Student: This site on a Bacillota glutamate decarboxylase mixes exposed aromatic rings, acidic side chains and strand backbone. How can one helical minibinder cover the greasy parts while satisfying the polar ones?

The target: MWTVIYVSQSIETAKKLIDVLLTNKVISKLRRTNNCNGNESSCYEVLVPSTELETAQDLIFENELF

The starting binder: GKKKREKKFLLKILNFFEEMFETMSDGNFPATKRTFEFQFKKAIERFADLKEYHAYFSKLWALAEKLFESSDWKKERIDVIEFIEKLKKEIEQ

Predicted structure:
Amino acid sequence: MWTVIYVSQSIETAKKLIDVLLTNKVISKLRRTNNCNGNESSCYEVLVPSTELETAQDLIFENELF
Amino acid sequence: GKKKREKKFLLKILNFFEEMFETMSDGNFPATKRTFEFQFKKAIERFADLKEYHAYFSKLWALAEKLFESSDWKKERIDVIEFIEKLKKEIEQ
């Protein structure tokens, strides 16, 4: 099951996370949604398999992807 | 100094939490809860030496948990976002 672990209005920050996940052999998906915050802007969601959730969350913190 | 760098990192994490609550939806609600709780627990451990903000951390946790347990998360989200802004201003002083 694919689970959202990261949401950002910046595609650049989402891409940084995807690169870190790839380097650490965690597969991921990028998904764009419309009407982010009720606005016309897009939100970019990064999804990982549920089995990788804790690994991905640790990588976010360790790499300061905030 | 070291504390100045720690405060900058804490501010980045708080900005991340604020955006996460701003972009909440019924569809991403379970993921938002899991991500916030995981990252928040790591943050309080990481910033344990910033004792002046411990009461703020406790309040932020309580507000977020109230939101996650609420039948009206859209209403409760306002309190969480406003508190995050208050904490950020306190750190920036």
């Amino acid at each position: 099951m694919w689970t959202v672990i990261y949401v950002s209005q910046s595609i650049e920050t989402a891409k940084k996370l995807i690169d870190v996940l790839l380097t650490n052999k965690v597969i991921s998906k990028l998904r764009r949604t419309n009407n982010c915050n009720g606005n016309e802007s897009s939100c970019y969601e990064v999804l990982v398999p549920s089995t990788e959730l804790e690994t991905a969350q640790d990588l976010i913190f360790e790499n300061e992807l905030f | 100094g070291k504390k100045k760098r720690e405060k900058k990192f804490l501010l980045k994490i708080l900005n991340f939490f604020e955006e996460m609550f701003e972009t909440m939806s019924d569809g991403n609600f379970p993921a938002t809860k899991r991500t916030f709780e995981f990252q928040f627990k790591k943050a309080i451990e990481r910033f344990a030496d910033l004792k002046e903000y411990h009461a703020y951390f406790s309040k932020l946790w309580a507000l977020a948990e109230k939101l996650f347990e609420s039948s009206d998360w859209k209403k409760e989200r306002i309190d969480v976002i406003e508190f995050i802004e208050k904490l950020k201003k306190e750190i920036e002083q």

Tutor: Its first helix lies against the target's Tyr6, Phe61 and Phe66. Its second meets the strand around Ile5 and the helix carrying Gln57 and Asp58. All structures and binding outcomes here are computed, not measured.

Student: With that design as the baseline, what is your verdict on the binder edit R77W: help, hindrance or neither?

Tutor: A large predicted hindrance. Arg77, on the fourth helix, only grazes the target's Asn37, yet the mutant has no reliable binding pose. So marginal a contact doesn't explain the loss.

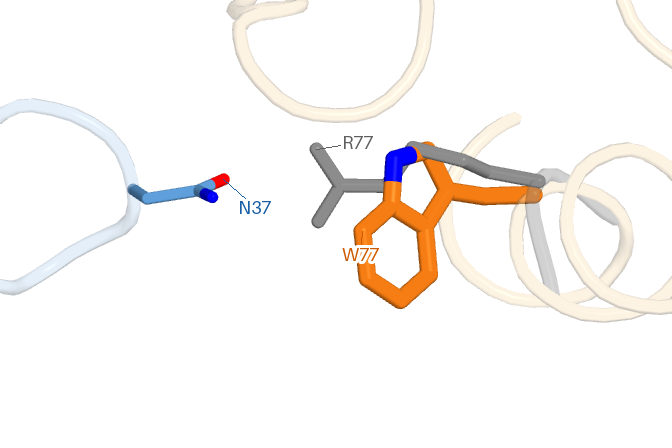
R77W near the target's Asn37, overlaid on the earlier pose, with the old side chain gray, the new one orange and target residues blue. Only one of the repeated predictions is pictured each time, with dashes for its possible hydrogen bonds; the discussion ignores those that don't recur across predictions.

Student: Does F38N bring stronger binding than the baseline?

Tutor: No, predicted binding weakens. Phe38, on the second helix, rests against the target's Glu54, Gln57 and Asp58. Asparagine hydrogen-bonds to Gln57 but leaves the other two, and the binder's Gln39 loses a hydrogen bond to Gln57. The ring's broad coverage seems worth more than one new polar contact.

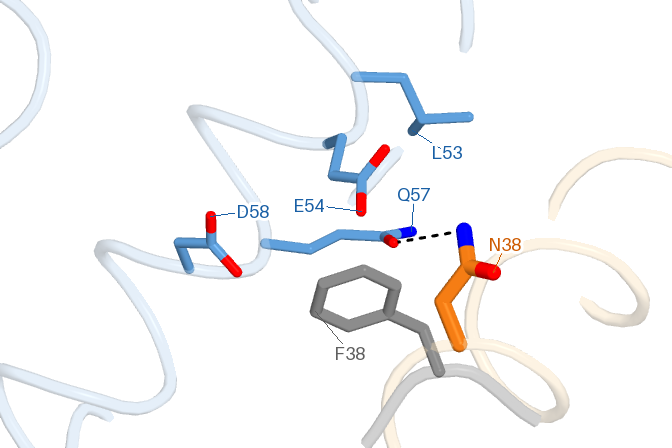
F38N with the target's Leu53, Glu54, Gln57 and Asp58.

Student: Is binding preserved, improved or reduced following K12F with K42P?

Tutor: Greatly reduced in the prediction, with no trustworthy pose. In the baseline, Lys12 on the first helix touches the target's Phe66, while Lys42 on the second forms a salt bridge with Asp58 and leans on Phe61. Proline removes that charge and tends to break helices, though either edit could be responsible.

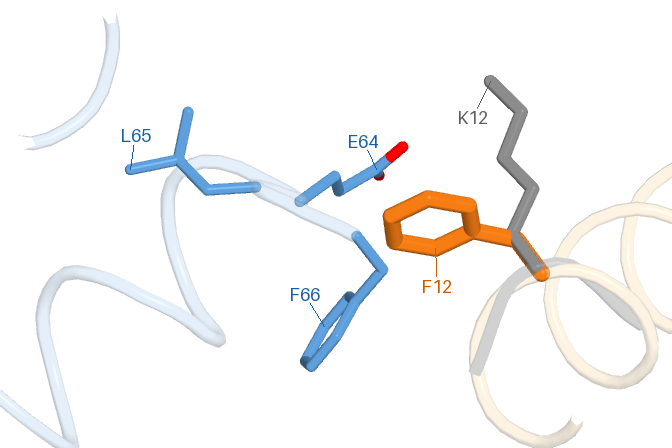
K12F overlaid on the earlier pose, beside the target's Glu64, Leu65 and Phe66.

Student: Do F16Q and E22Y make this a weaker binder?

Tutor: Yes, it is predicted to be weaker, and its placement is uncertain. Both sit on the first helix, where Phe16 nestles against the target's Tyr6 and Phe66 and Glu22 just brushes Asn37. Losing the aromatic packing is the likelier cause, but the edits aren't separated.

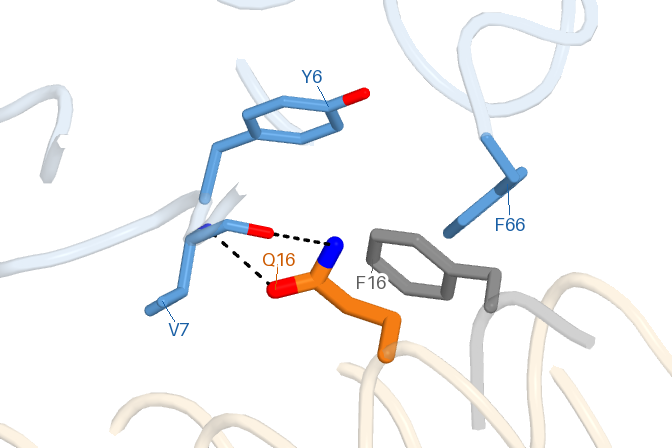
F16Q with the target's Tyr6, Val7 and Phe66.

Student: What is your verdict on K42R with R46L?

Tutor: A severe predicted hindrance, leaving no dependable pose. The binder's Lys42 and Arg46 both lie against the target's Phe61. Arginine could in principle keep the salt bridge to Asp58, and leucine could suit a ring, so the contacts offer no clear explanation.

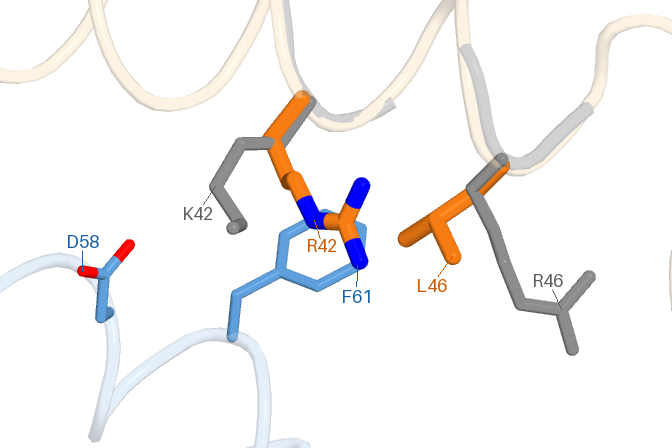
K42R and R46L overlaid on the earlier pose, with the target's Asp58 and Phe61.

Student: Do F9A and A31V strengthen binding?

Tutor: No, modelled binding weakens and the pose is in doubt. Phe9, on the first helix, covers the target's Phe61, Glu64 and Phe66, while Ala31, on the second, sits against Val4. Alanine may leave a gap at position 9, valine may crowd position 31, or both.

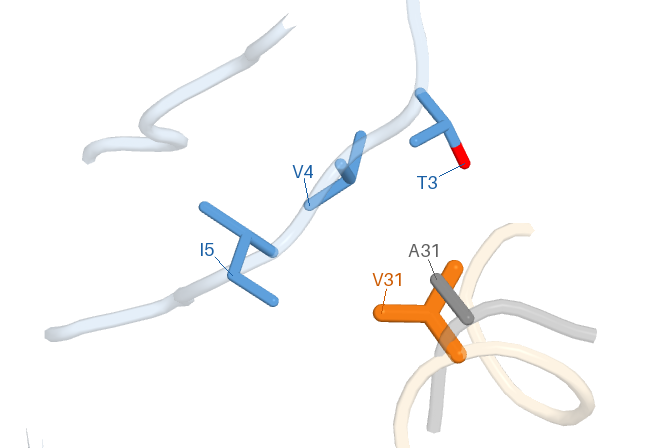
A31V with the target's Thr3, Val4 and Ile5.

Student: What happens to binding following T35V with F38Y?

Tutor: It is predicted to improve, and this mutant becomes the baseline. The binder's Thr35 hydrogen-bonds to the target's Gln57 and Ile5 backbone; valine, similar in shape but nonpolar, packs against Ile5 and shows a backbone hydrogen bond with Gln57. Tyr38 keeps the ring's contacts, and its hydroxyl adds a hydrogen bond to Asp58. Together these apparently outweigh the binder's Gln39 losing a bond to Gln57 and its contact with Phe61, though neither edit can take sole credit.

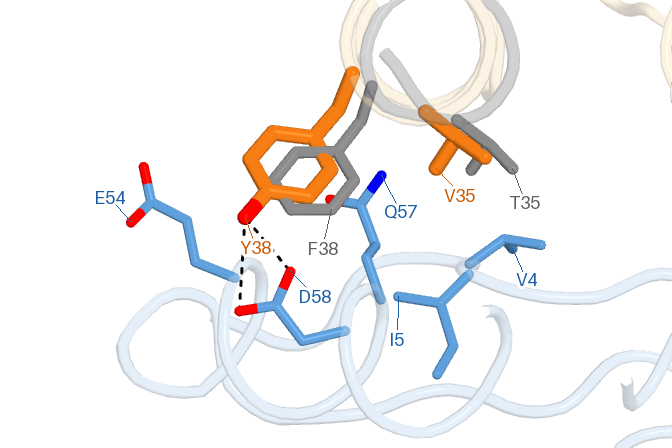
T35V and F38Y with the target's Val4, Ile5, Glu54, Gln57 and Asp58.

Student: Do N28D and K42E make it a weaker binder?

Tutor: Yes, far weaker by prediction, with no credible pose. Asn28, on the second helix, scarcely reaches the target's Glu45, whereas Lys42 pairs with Asp58. Both edits put a negative charge near an acid, so repulsion is plausible, especially where it replaces the salt bridge.

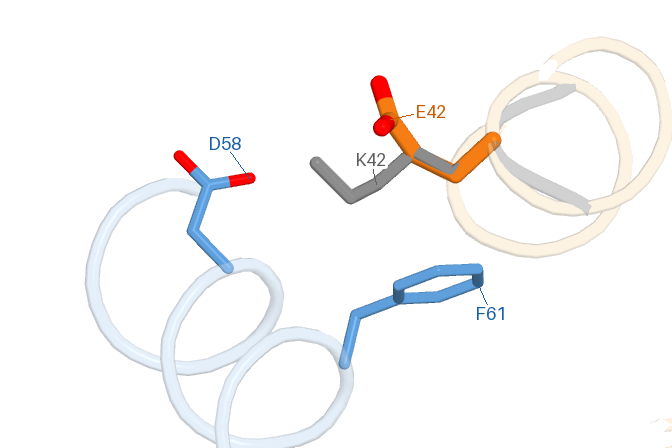
K42E overlaid on the earlier pose, with the target's Asp58 and Phe61.

Student: Is T23I a help, a hindrance or neither?

Tutor: A predicted help, so it joins the baseline. Thr23, on the first helix, touches the target's Val7 and Cys36. Isoleucine keeps both and also reaches Ser8, Gln9 and Cys43, suggesting that a larger nonpolar group fills this spot better. Elsewhere, the binder's Arg34 gains contact with Thr3 and a hydrogen bond to Val4's backbone, and Lys12 bonds to Glu64's backbone.

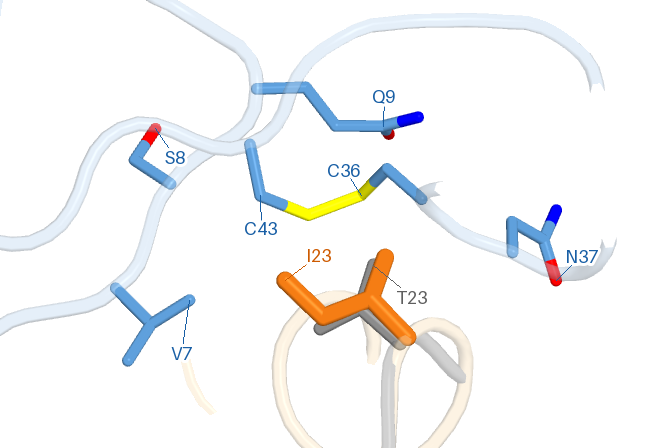
T23I with the target's Val7, Ser8, Gln9, Cys36, Asn37 and Cys43, the old binder overlaid on the new pose.

Student: Do I13L and V35D give stronger binding than this baseline?

Tutor: No, predicted binding falls sharply, and no pose is convincing. Ile13, on the first helix, contacts the target's Phe61 and Phe66, and Val35 contacts Ile5. Leucine is a mild change, whereas aspartate puts a charge against a hydrocarbon side chain. That makes V35D the stronger suspect, though this pair cannot settle it.

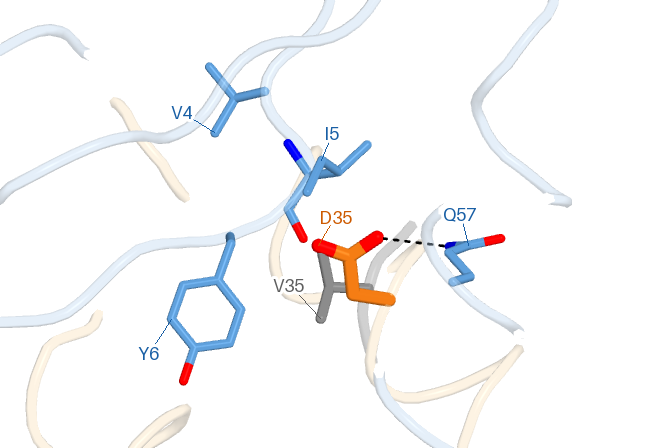
V35D with the target's Val4, Ile5, Tyr6 and Gln57.

Student: How does binding fare following R34L with A43L?

Tutor: It is reduced in the prediction. On the second helix, Leu34 keeps arginine's contact with the target's Leu53 but loses Thr3 and the hydrogen bond to Val4's backbone. Leu43, despite its size, makes less contact with Phe61 than alanine does. A new salt bridge from the binder's Lys12 to Glu64 and reshuffled contacts at its Gln39 apparently don't compensate.

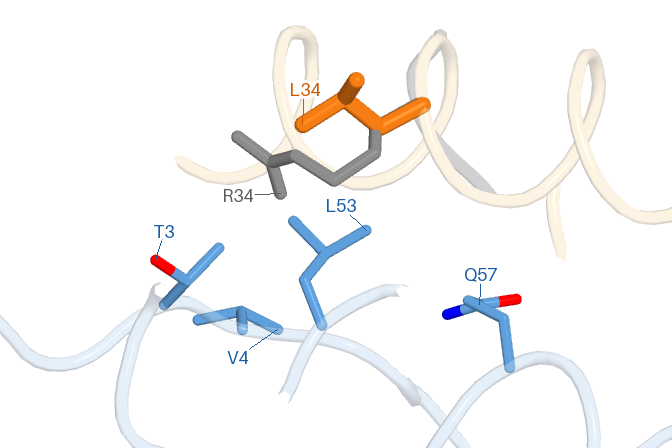
R34L with the target's Thr3, Val4, Leu53 and Gln57.

Student: Do M20K and F29R weaken the binder?

Tutor: No, it is predicted to be stronger, and both edits enter the baseline. Met20, on the first helix, has no consistent target contact, but lysine donates a hydrogen bond to the backbone of the target's Val7. Position 29, on the second helix, makes no lasting contact either way. The binder's Arg34 and Gln39 gain bonds with Gln57, while its Lys12 and Glu19 lose bonds to target backbone. Lys20 offers the most direct explanation, but Arg29 could contribute indirectly.

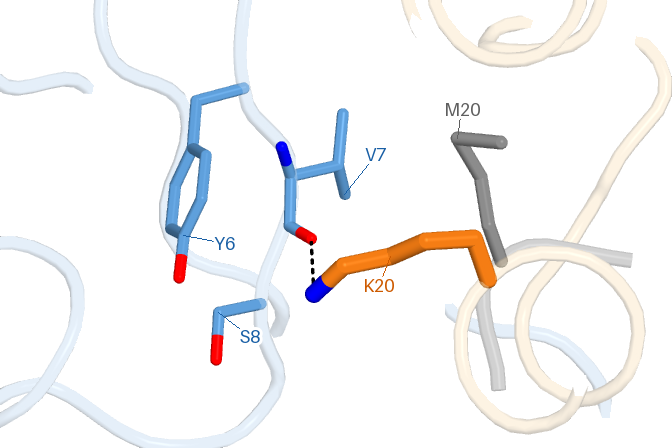
M20K with the target's Tyr6, Val7 and Ser8.

Student: Your verdict on N28K with A31T?

Tutor: A major predicted hindrance. Position 28 trades faint contacts with the target's Val7 and Glu45 for a faint one with Thr33. Thr31 loses alanine's packing against Val4, and the binder's Arg34 and Gln39 each lose a bond with Gln57. As with valine earlier, a branched side chain may fit poorly at 31, but neither is tested alone.

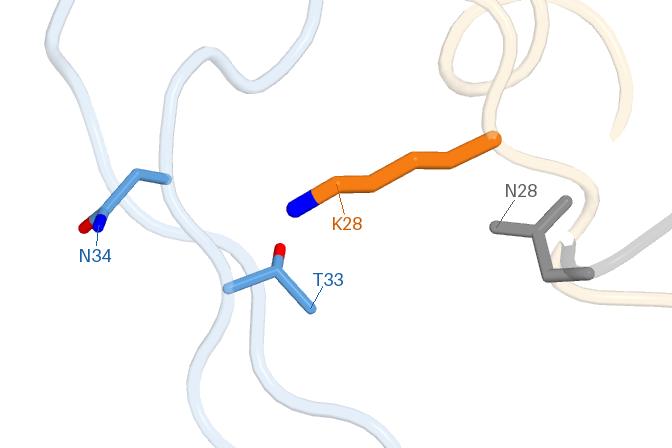
N28K with the target's Thr33 and Asn34, the old binder overlaid on the new pose.

Student: Does V35D alone bring stronger binding?

Tutor: No, predicted binding is much weaker, with no reliable pose. So this edit can do the damage without I13L. Valine packs against the target's Ile5, and a carboxylate there would probably shed water without finding a compensating charge.

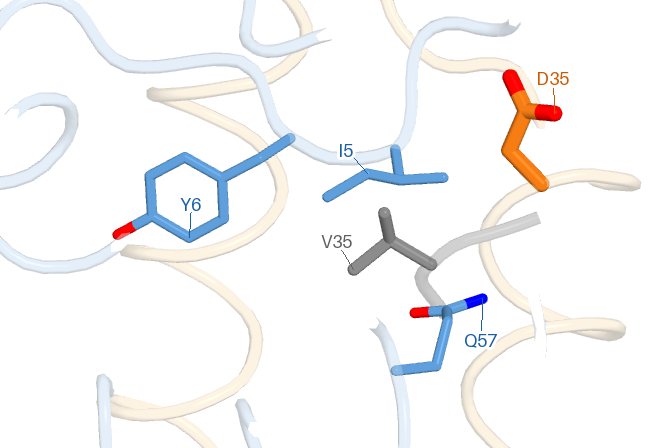
V35D overlaid on the earlier pose, with the target's Ile5, Tyr6 and Gln57.

Student: Is binding preserved, improved or reduced following Q39F?

Tutor: Heavily reduced in the model, which cannot place the mutant with confidence. Gln39, on the second helix, hydrogen-bonds to both the backbone and side chain of the target's Gln57 while touching Ile60, Phe61 and Phe66. Phenylalanine might seem suited to those greasy neighbours, but it cannot make the bonds and may be too bulky.

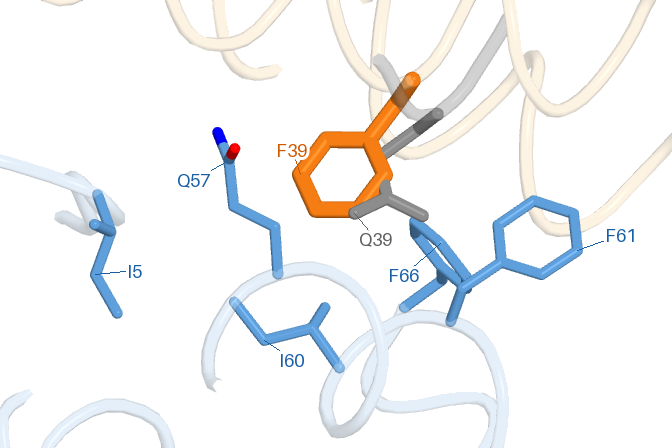
Q39F with the target's Ile5, Gln57, Ile60, Phe61 and Phe66.

Student: Does combining N28K with Q39F make a weaker binder than the baseline?

Tutor: Yes, a far weaker one is predicted, again without a dependable pose. The binder's Asn28 hardly touches the target, while Gln39's bonds to Gln57 are again forfeited. Lysine provides no rescue, and its own effect is unclear because Q39F alone is so damaging.

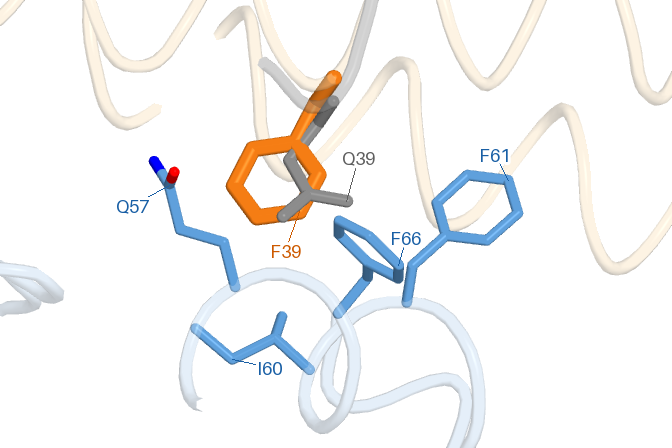
Q39F with the target's Gln57, Ile60, Phe61 and Phe66.

Student: Which design comes out best overall?

Tutor: The one carrying M20K, T23I, F29R, T35V and F38Y. Its interface is modelled with confidence, and its predicted binding is far better than the starting design's.

Its sequence: GKKKREKKFLLKILNFFEEKFEIMSDGNRPATKRVFEYQFKKAIERFADLKEYHAYFSKLWALAEKLFESSDWKKERIDVIEFIEKLKKEIEQ

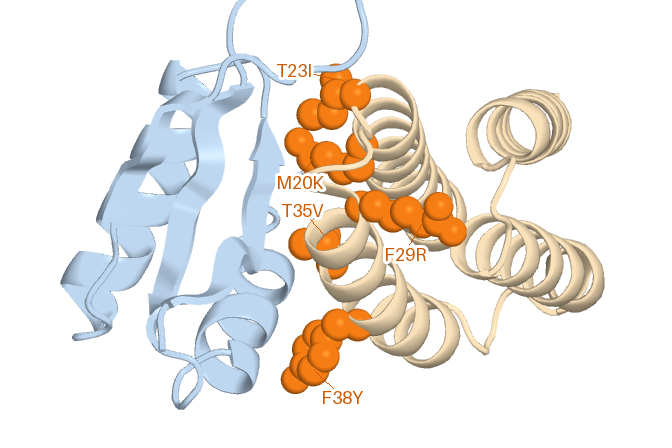
The final complex, with the target pale blue, the binder pale orange and side chains that differ from the start as orange spheres.

Student: So what does this target want from a binder?

Tutor: The predictions favor nonpolar cover edged by well-placed polar groups. On the binder's first helix, Phe9, Ile13 and Phe16 cover the target's aromatic patch of Tyr6, Phe61 and Phe66, and Ile23 fills the spot by Val7 and Cys43. On the second, small Ala31 meets Val4, nonpolar Val35 meets Ile5, and position 38 suits a ring, with tyrosine also bonding to Asp58.

For polar contacts, they favor donors at the binder's Lys20 and Arg34 for the target's strand backbone, Gln39's amide for Gln57, and Lys42's charge for Asp58. The evidence is firmest at 23, 35, 38 and 39, where single edits are tested.

They disfavor aspartate at 35, asparagine at 38, phenylalanine at 39 and, for unclear reasons, tryptophan at 77. More tentatively, since those edits come in pairs, they argue against enlarging Ala31 or replacing Lys42, even with arginine.